# Changes to a minibinder against CupB1

An arginine stood out on this face of CupB1, a type I pilus biogenesis protein from Pseudomonadota: it lay in a loop where both a helix and a strand of the starting minibinder reached it. All structures and binding changes here were predicted by computation, and none was observed experimentally.

Target sequence: MKRTAIASLLALASCLPAVSQAADGKIQFEGSISDATCLINGNAPGENNVTYVNLGSGIPLSKFTAVNKGSDYAEFALNLSGPQCANGKKVSIAFDPNGNGNIDQSTGNLVLIGSSAADGVQIEVSNNYKGTGTDGDVDNKAKIQLGQAESAPQQATIAGNTAQLFYRARYIQTKATVKAGAGVSYIRYILAYQ

Starting binder: MSEKEMRKLMYKLAKIASALIKEYGDKVSDEELRRKVEEALRRLAEEAGYEVRVKVENGVLFVMLYDKEGKLAMMLEIPLKEQ

The predicted pose of the binder on its target:
């Protein structure tokens, strides 16, 4: 029998803090509990979760024959998912009412950005709800007046850890004369759970 | 509160929070932003019967409303970056 085992036990005892907190007999648990949220189009919420919508390239000027005429709609969705996407919660969005300075308050549309932007067109965003739910207060195709609260925004109930919110967008003519150019804009959205 | 009233409340909270993020988000720490937003929302939330808490995690500001029983009644997820 070697006495090295006794020395090892003493060495472990000597590693205890020198401060006499043991007299209080306190165990402090620390941590945090976070509310569960969904992945959005497969990614966590945050600064790099961008949904790209292609409205079409090379749209001819002849498509814009009068104010309020527009290009064909491009459909897009926010697909909510993930093990933390809790069943039974209702989800909706608000497009950021303050925008990035690119909301035209008079039209409720997105202004095209950049020095090469087309002139006389903007981007219209609309609901495009495709669910089979029983929400009778949903206007499935309503234009969204950006910068203002929607009267009947799209809402989905999470089931099977998933939900979908459906939208569509297009270019829409806002001036009598349209000048060709780039058709880029963006808007931040705010996800709301109930 | 009716669902319509809740939607109007949610939009008002989102509008105030988004404006503060835009004004202060690059000028103050996340904790200072959290406090500014929480204080700005408190009266509106309390008038509707809710306790508000605000947190910032991973570039997202969360606004959470709790009812009198302490149950989470509503949550907003507001990205801090304007992209």
């Amino acid at each position: 029998m070697k006495r090295t085992a006794i020395a090892s036990l003493l060495a472990l005892a000597s590693c205890l803090p020198a401060v006499s907190q043991a007299a209080d007999g306190k165990i402090q648990f620390e941590g945090s509990i976070s509310d569960a949220t969904c992945l959005i189009n497969g990614n966590a919420p945050g600064e790099n979760n961008v949904t790209y919508v292609n409205l079409g390239s090379g749209i001819p000027l002849s498509k814009f024959t009068a104010v309020n005429k527009g290009s064909d709609y491009a459909e897009f969705a926010l697909n909510l998912s993930g093990p933390q996407c809790a069943n039974g919660k209702k989800v909706s969005i608000a497009f950021d009412p303050n925008g990035n300075g690119n909301i035209d308050q008079s039209t409720g549309n997105l202004v095209l950005i950049g020095s090469s932007a087309a002139d006389g067109v903007q981007i219209e965003v609309s609901n495009n709800y495709k669910g089979t739910g029983t929400d009778g207060d949903v206007d499935n195709k309503a234009k969204i007046q950006l910068g203002q609260a929607e009267s009947a925004p799209q809402q989905a109930t999470i089931a099977g850890n998933t939900a979908q919110l459906f939208y569509r967008a297009r270019y829409i003519q806002t001036k009598a004369t349209v000048k060709a150019g780039a058709g880029v804009s963006y808007i931040r959205y705010i996800l709301a759970y109930q | 509160m009716s669902e319509k009233e809740m939607r109007k409340l949610m939009y008002k909270l989102a509008k105030i929070a988004s404006a503060l993020i835009k004004e202060y988000g690059d000028k103050v720490s996340d904790e200072e932003l959290r406090r500014k937003v929480e204080e700005a929302l408190r009266r509106l939330a309390e008038e509707a019967g809710y306790e508000v808490r605000v947190k910032v995690e991973n570039g997202v500001l969360f606004v959470m409303l709790y009812d009198k029983e302490g149950k989470l009644a509503m949550m907003l997820e507001i990205p801090l970056k304007e992209q």

That arginine was the target's Arg188. The binder's third strand paired backbone to backbone with the target's Leu191 and Tyr193, while its first helix ran from near the target's Lys90 to the loop around Pro97. Each step changed the binder and was compared with the working design, the best one up to that point.

## 1. Tyrosine 66 to phenylalanine, glutamate 77 to aspartate

Tyr66, in the second strand, only grazed the target's Asp35. Glu77, in the third, lay against the target's Thr37, Pro45 and Tyr193 and hydrogen-bonded to Thr37. The pair was computed to be unfavorable.

Phe66 made no lasting contact. Asp77 kept the hydrogen bond and strand pairing but lost the packing, a plausible cost of being one carbon shorter, though neither change was tested alone.

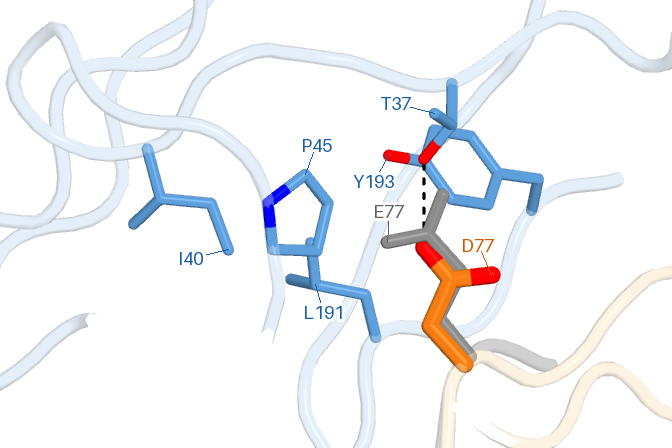
Glutamate 77 (gray) to aspartate (orange), with the target's Thr37, Pro45 and Tyr193 in blue. Dashes in these pictures mark polar contacts in a single prediction; only those that persist from model to model count as bonds in the text.

## 2. Serine 18 to tyrosine

Ser18, in the first helix, hydrogen-bonded to the target's Asp96, Asn98 and Arg188. The calculation disfavored tyrosine here.

The variant could not be placed reliably on the target. A bulky ring probably did not fit where a small hydroxyl had sat among three polar partners.

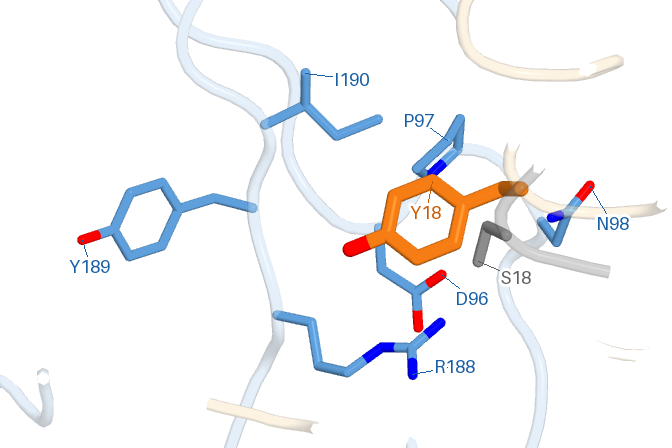
Serine 18 to tyrosine, near the target's Asp96, Asn98 and Arg188.

## 3. Methionine 75 to arginine

Met75, in the third strand, rested on the target's Asp35 and Tyr193. Arginine was computed to be neutral and was not kept.

Arg75 preserved those contacts, adding a salt bridge to Asp35 and a hydrogen bond to the target's Ala36 backbone. The cost of drawing a charge out of water may have canceled the gain.

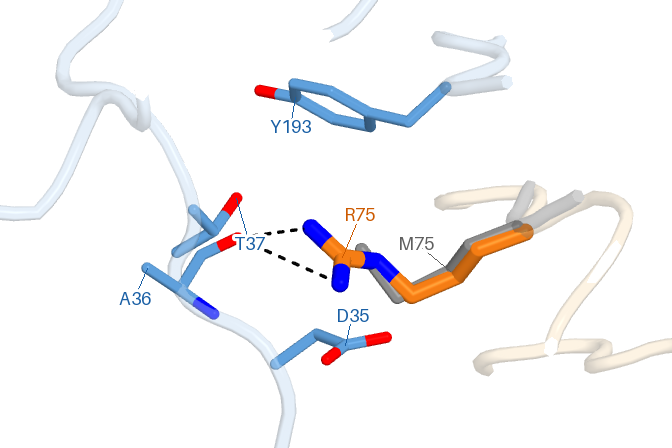
Methionine 75 to arginine, beside the target's Asp35, Ala36 and Tyr193.

## 4. Lysine 22 to asparagine

Lys22, in the first helix, hydrogen-bonded to the backbone of the target's Asn98 and Gly99. Asparagine was favored by the calculation and entered the working design.

Asn22 bonded to Arg188 instead, and the binder's Ile78 also settled against that arginine. A neutral amide likely made a better neighbor for it than another positive charge.

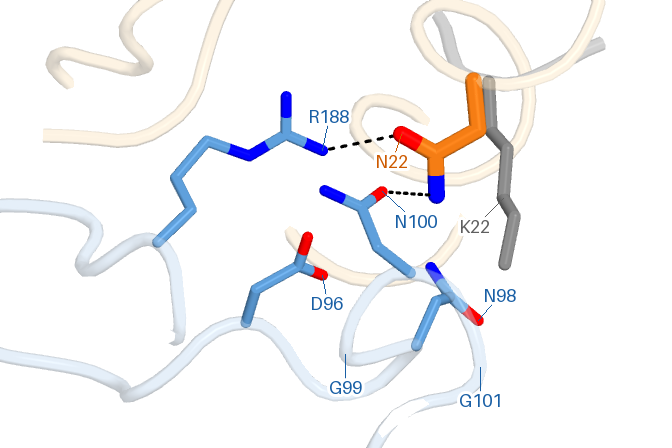
Lysine 22 to asparagine, with the target's Asn98, Gly99 and Arg188.

## 5. Tyrosine 11 to methionine

Tyr11, in the first helix, touched the target's Ala94, Pro97, Gln148 and Ala149 and hydrogen-bonded to the backbone of Gly147 and Gln148. The change was computed to be strongly unfavorable.

Met11 reached the target's Ala94, Ala149 and Pro153 but lost Pro97 and both hydrogen bonds. Distant packing on Arg188 also disappeared. A flexible chain apparently could not replace a broad ring between these loops.

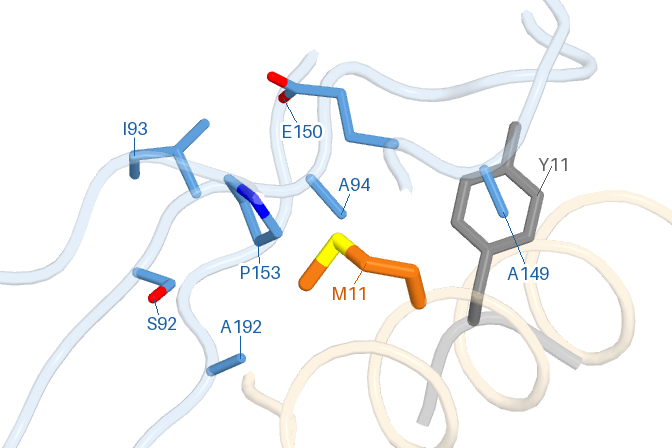
Tyrosine 11 to methionine, among the target's Ala94, Ala149 and Pro153.

## 6. Glutamate 3 to phenylalanine, tyrosine 11 to tryptophan

Glu3, early in the helix, now only brushed the target's Lys90, Gln155 and Gln194, while Tyr11 lay between the Pro97 and Gln148 loops. The calculation found little difference, so the working design stood.

Phe3 leaned on Gln155. Trp11 covered the target's Pro97 and Gly147 through Ala149 without tyrosine's hydrogen bonds, suggesting that a larger ring could make up for them.

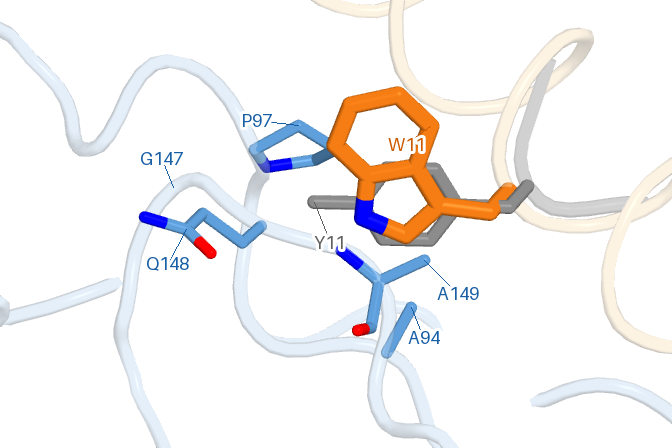
Tyrosine 11 to tryptophan, with the target's Pro97, Gly147, Gln148 and Ala149.

## 7. Glutamate 82 to tryptophan

Glu82, in the binder's tail, touched and hydrogen-bonded to the target's Asn100. Tryptophan was neither favored nor disfavored and was set aside.

Trp82 spread over the target's Asn100, Tyr186 and Arg188 but lost the hydrogen bond. Extra packing from a probably mobile tail seemed worth little.

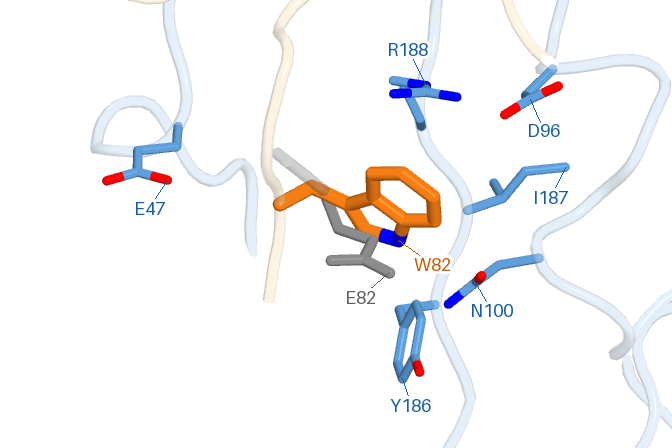
Glutamate 82 to tryptophan, near the target's Asn100, Tyr186 and Arg188.

## 8. Lysine 15 to glutamate, leucine 76 to lysine

Lys15, in the helix, lay on the target's Pro97, its backbone bonded to Asn98. Leu76, in the third strand, covered the target's Ile190 and Ala192. Together the changes were heavily disfavored.

No dependable pose emerged. Lys76 may have buried a charge on a nonpolar patch, and Glu15 may have been repelled by the target's Asp96. Their effects could not be separated.

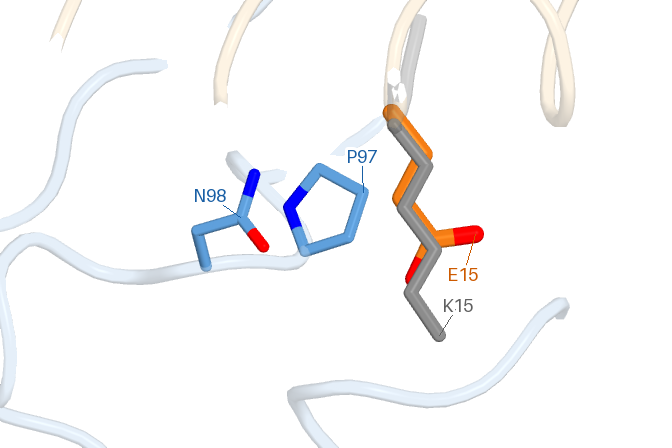
Lysine 15 to glutamate, laid onto the earlier design's pose beside the target's Pro97 and Asn98.

## 9. Glutamate 77 to asparagine

In the working design, Glu77 lay against the target's Thr37, Pro45, Leu191 and Tyr193. The calculation disfavored asparagine.

Asn77 retained only the backbone pairing with Leu191. Like aspartate, it seemed too short to cover this surface.

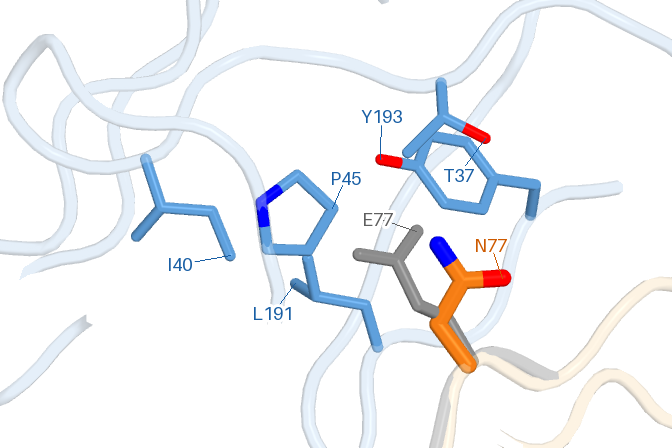
Glutamate 77 to asparagine, with the target's Thr37, Pro45, Leu191 and Tyr193.

## 10. Leucine 72 to methionine, glutamate 82 to isoleucine

Leu72, in a loop, touched the target's Asp35, and Glu82 bonded to its Asn100. This pair was computed to be about neutral and was not carried forward.

Met72 hardly reached Asp35, while Ile82 met the same three residues as tryptophan had. Again, a nonpolar tail brought no evident benefit.

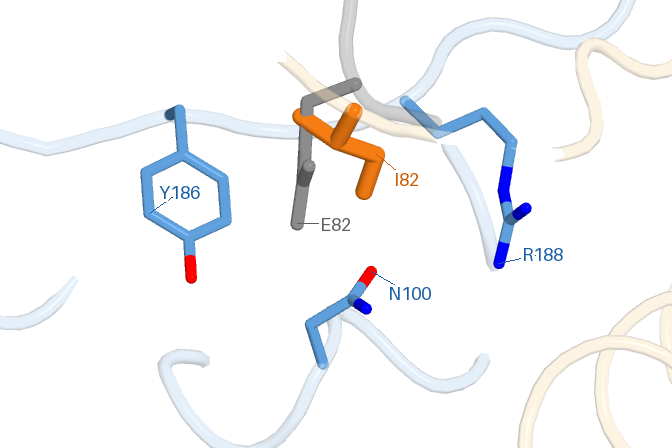
Glutamate 82 to isoleucine, beside the target's Asn100, Tyr186 and Arg188.

## 11. Methionine 10 to alanine, tyrosine 11 to valine

Met10 rested on the target's Ala192 and Gln194, next to Tyr11 and its contacts around Pro97 and Gln148. The combination was computed to be very unfavorable.

Ala10 had no stable partner, and Val11 touched only the target's Ala149. Shrinking both side chains probably hollowed out the helix's contact face.

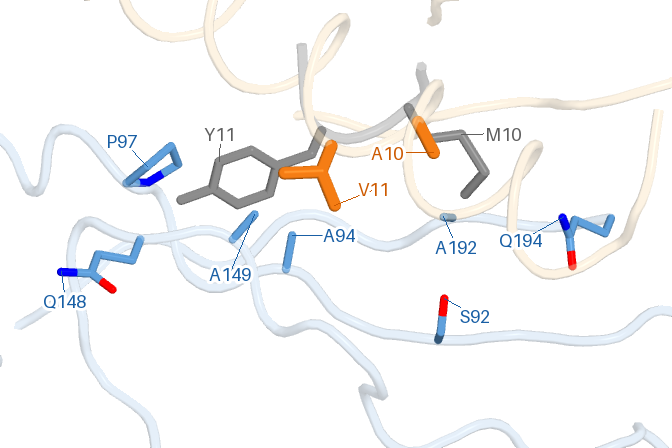
Methionine 10 to alanine and tyrosine 11 to valine, with the target's Pro97, Ala149, Ala192 and Gln194.

## 12. Tyrosine 11 to aspartate, valine 60 to isoleucine

Tyr11 bridged the target's Pro97 and Gln148 loops, and Val60, in the second strand, touched its Pro45. The calculation strongly disfavored the pair.

The variant's placement was uncertain. Trading a ring for a short, charged group seemed the likelier cause, although Ile60 was never tested separately.

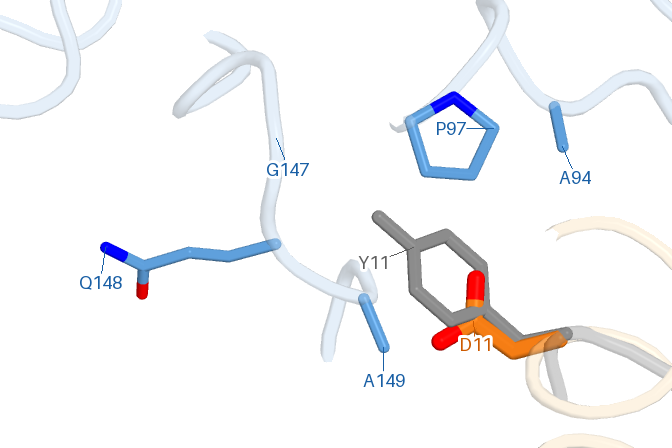
Tyrosine 11 to aspartate, laid onto the earlier design's pose near the target's Pro97, Gln148 and Ala149.

## 13. Arginine 7 to tyrosine, tyrosine 11 to tryptophan

Arg7 touched the target's Pro153, one helical turn from Tyr11 and its hold on Pro97 and Gln148. The pair was computed to be favorable, and both changes joined the working design.

Tyr7 lay against the target's Ala149, Glu150 and Pro153 and bonded to the Glu150 backbone. Trp11 sat as in step 6. Two rings plausibly covered these loops more fully, but Tyr7 was not tested alone, so the credit stayed with the pair.

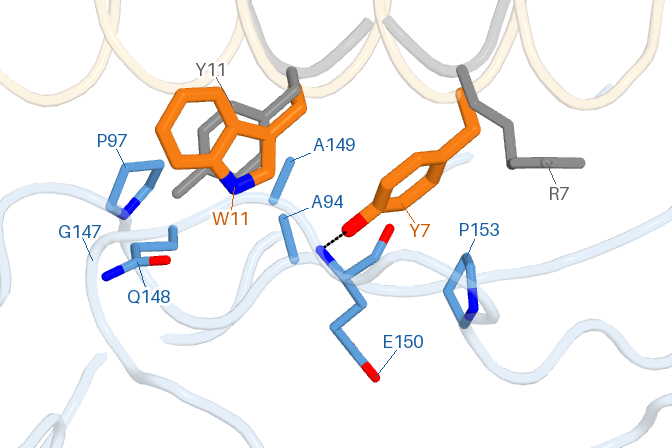
Arginine 7 to tyrosine and tyrosine 11 to tryptophan, with the target's Pro97, Gln148, Ala149, Glu150 and Pro153.

## 14. Glutamate 77 to arginine

Glu77 now touched the target's Pro45 and paired with the Leu191 backbone. Arginine was sharply disfavored by the calculation.

Arg77 reached the target's Thr37 and Pro45 but lost the strand pairing, and the binder's Ala14, Lys15 and Ser18 each lost a contact. With shorter residues also disfavored, the position seemed to need glutamate's size, and perhaps its charge.

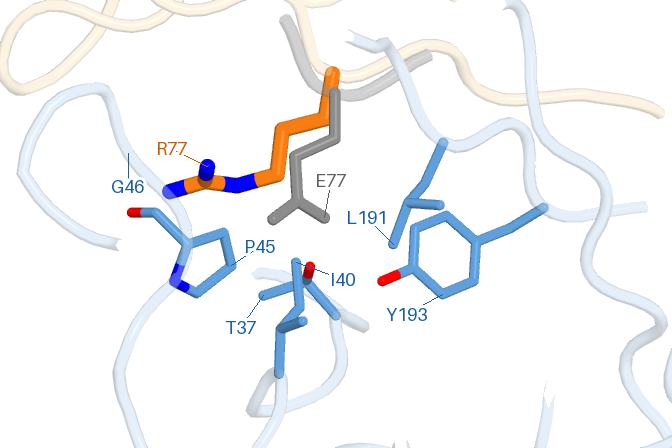
Glutamate 77 to arginine, near the target's Thr37, Pro45 and Leu191.

## 15. Tryptophan 11 to phenylalanine, leucine 76 to aspartate

Trp11 covered the target's Pro97 and Gly147 through Ala149, and Leu76 touched its Ala192. These changes were computed to be highly unfavorable.

The pose could not be trusted. As in step 8, a charge at position 76 was a likely cause, though the smaller ring at 11 may have contributed.

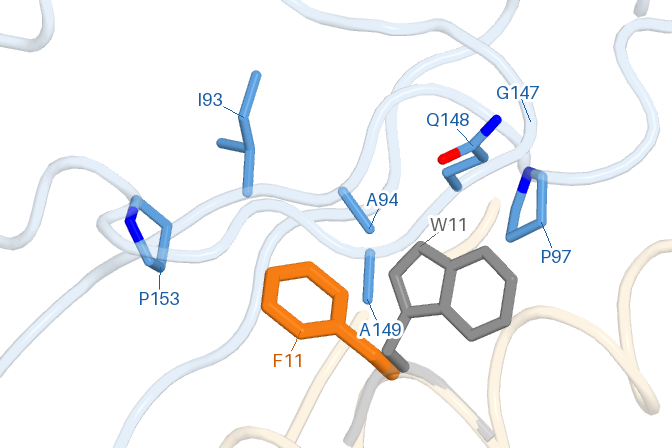
Tryptophan 11 to phenylalanine, laid onto the earlier design's pose by the target's Pro97, Gln148 and Ala149.

## 16. Methionine 74 to alanine

Met74, in the third strand, scarcely touched the target's Tyr193 and Gln194. The calculation favored alanine, which was kept.

Ala74 made equally little contact. The binder's Glu3 gained contacts with the target's Lys90 and Gln194, and Tyr7 traded Ala149 and Glu150 for Ser92. The contacts did not clearly explain the improvement.

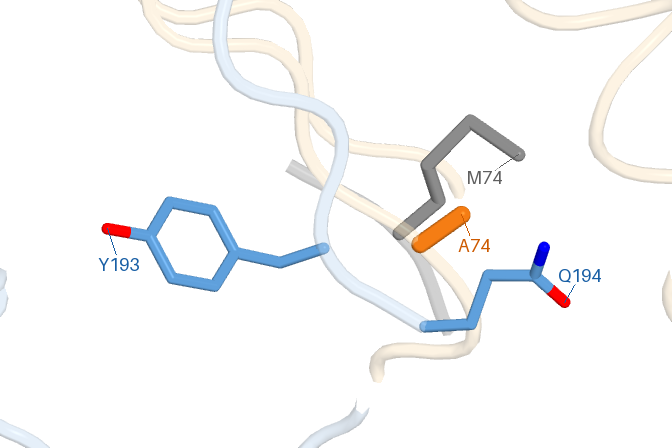
Methionine 74 to alanine, beside the target's Tyr193 and Gln194.

## The final design and what the predictions favored

The best design carried four changes: arginine 7 to tyrosine, tyrosine 11 to tryptophan, lysine 22 to asparagine and methionine 74 to alanine. It was computed to be far more favorable than the start, with a confidently predicted interface.

Final binder: MSEKEMYKLMWKLAKIASALINEYGDKVSDEELRRKVEEALRRLAEEAGYEVRVKVENGVLFVMLYDKEGKLAAMLEIPLKEQ

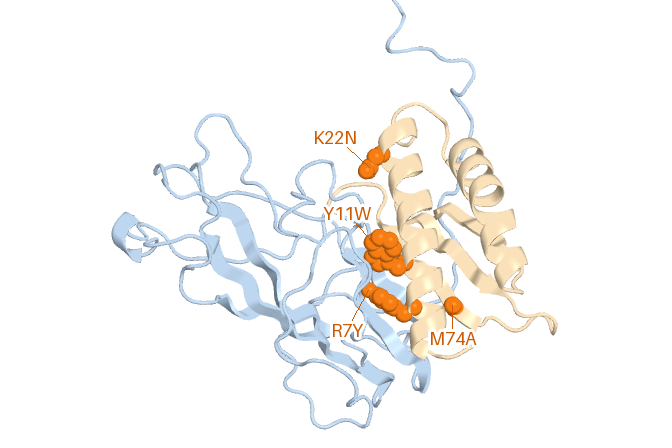
The final complex, with the target pale blue, the binder pale orange and the side chains that differ from the start as orange spheres.

Along the binder's helix, the predictions favored tyrosine or tryptophan at 11, between the target's Pro97 and Gln148 loops, with tryptophan best accompanied by Tyr7 against the target's Pro153. They also favored small, polar Ser18 beside the target's Asp96 and Asn98, and neutral Asn22 facing its Arg188.

On the binder's third strand, they favored intact backbone pairing at 75 and 77, glutamate at 77, alanine at 74, and nonpolar Leu76 over the target's Ile190 and Ala192. Extra contacts at 75 and 82 brought no predicted gain. The changes to avoid were loss of the large ring at 11, bulk at 18, a shorter or positive side chain at 77 and, judging from paired changes only, a charge at 76.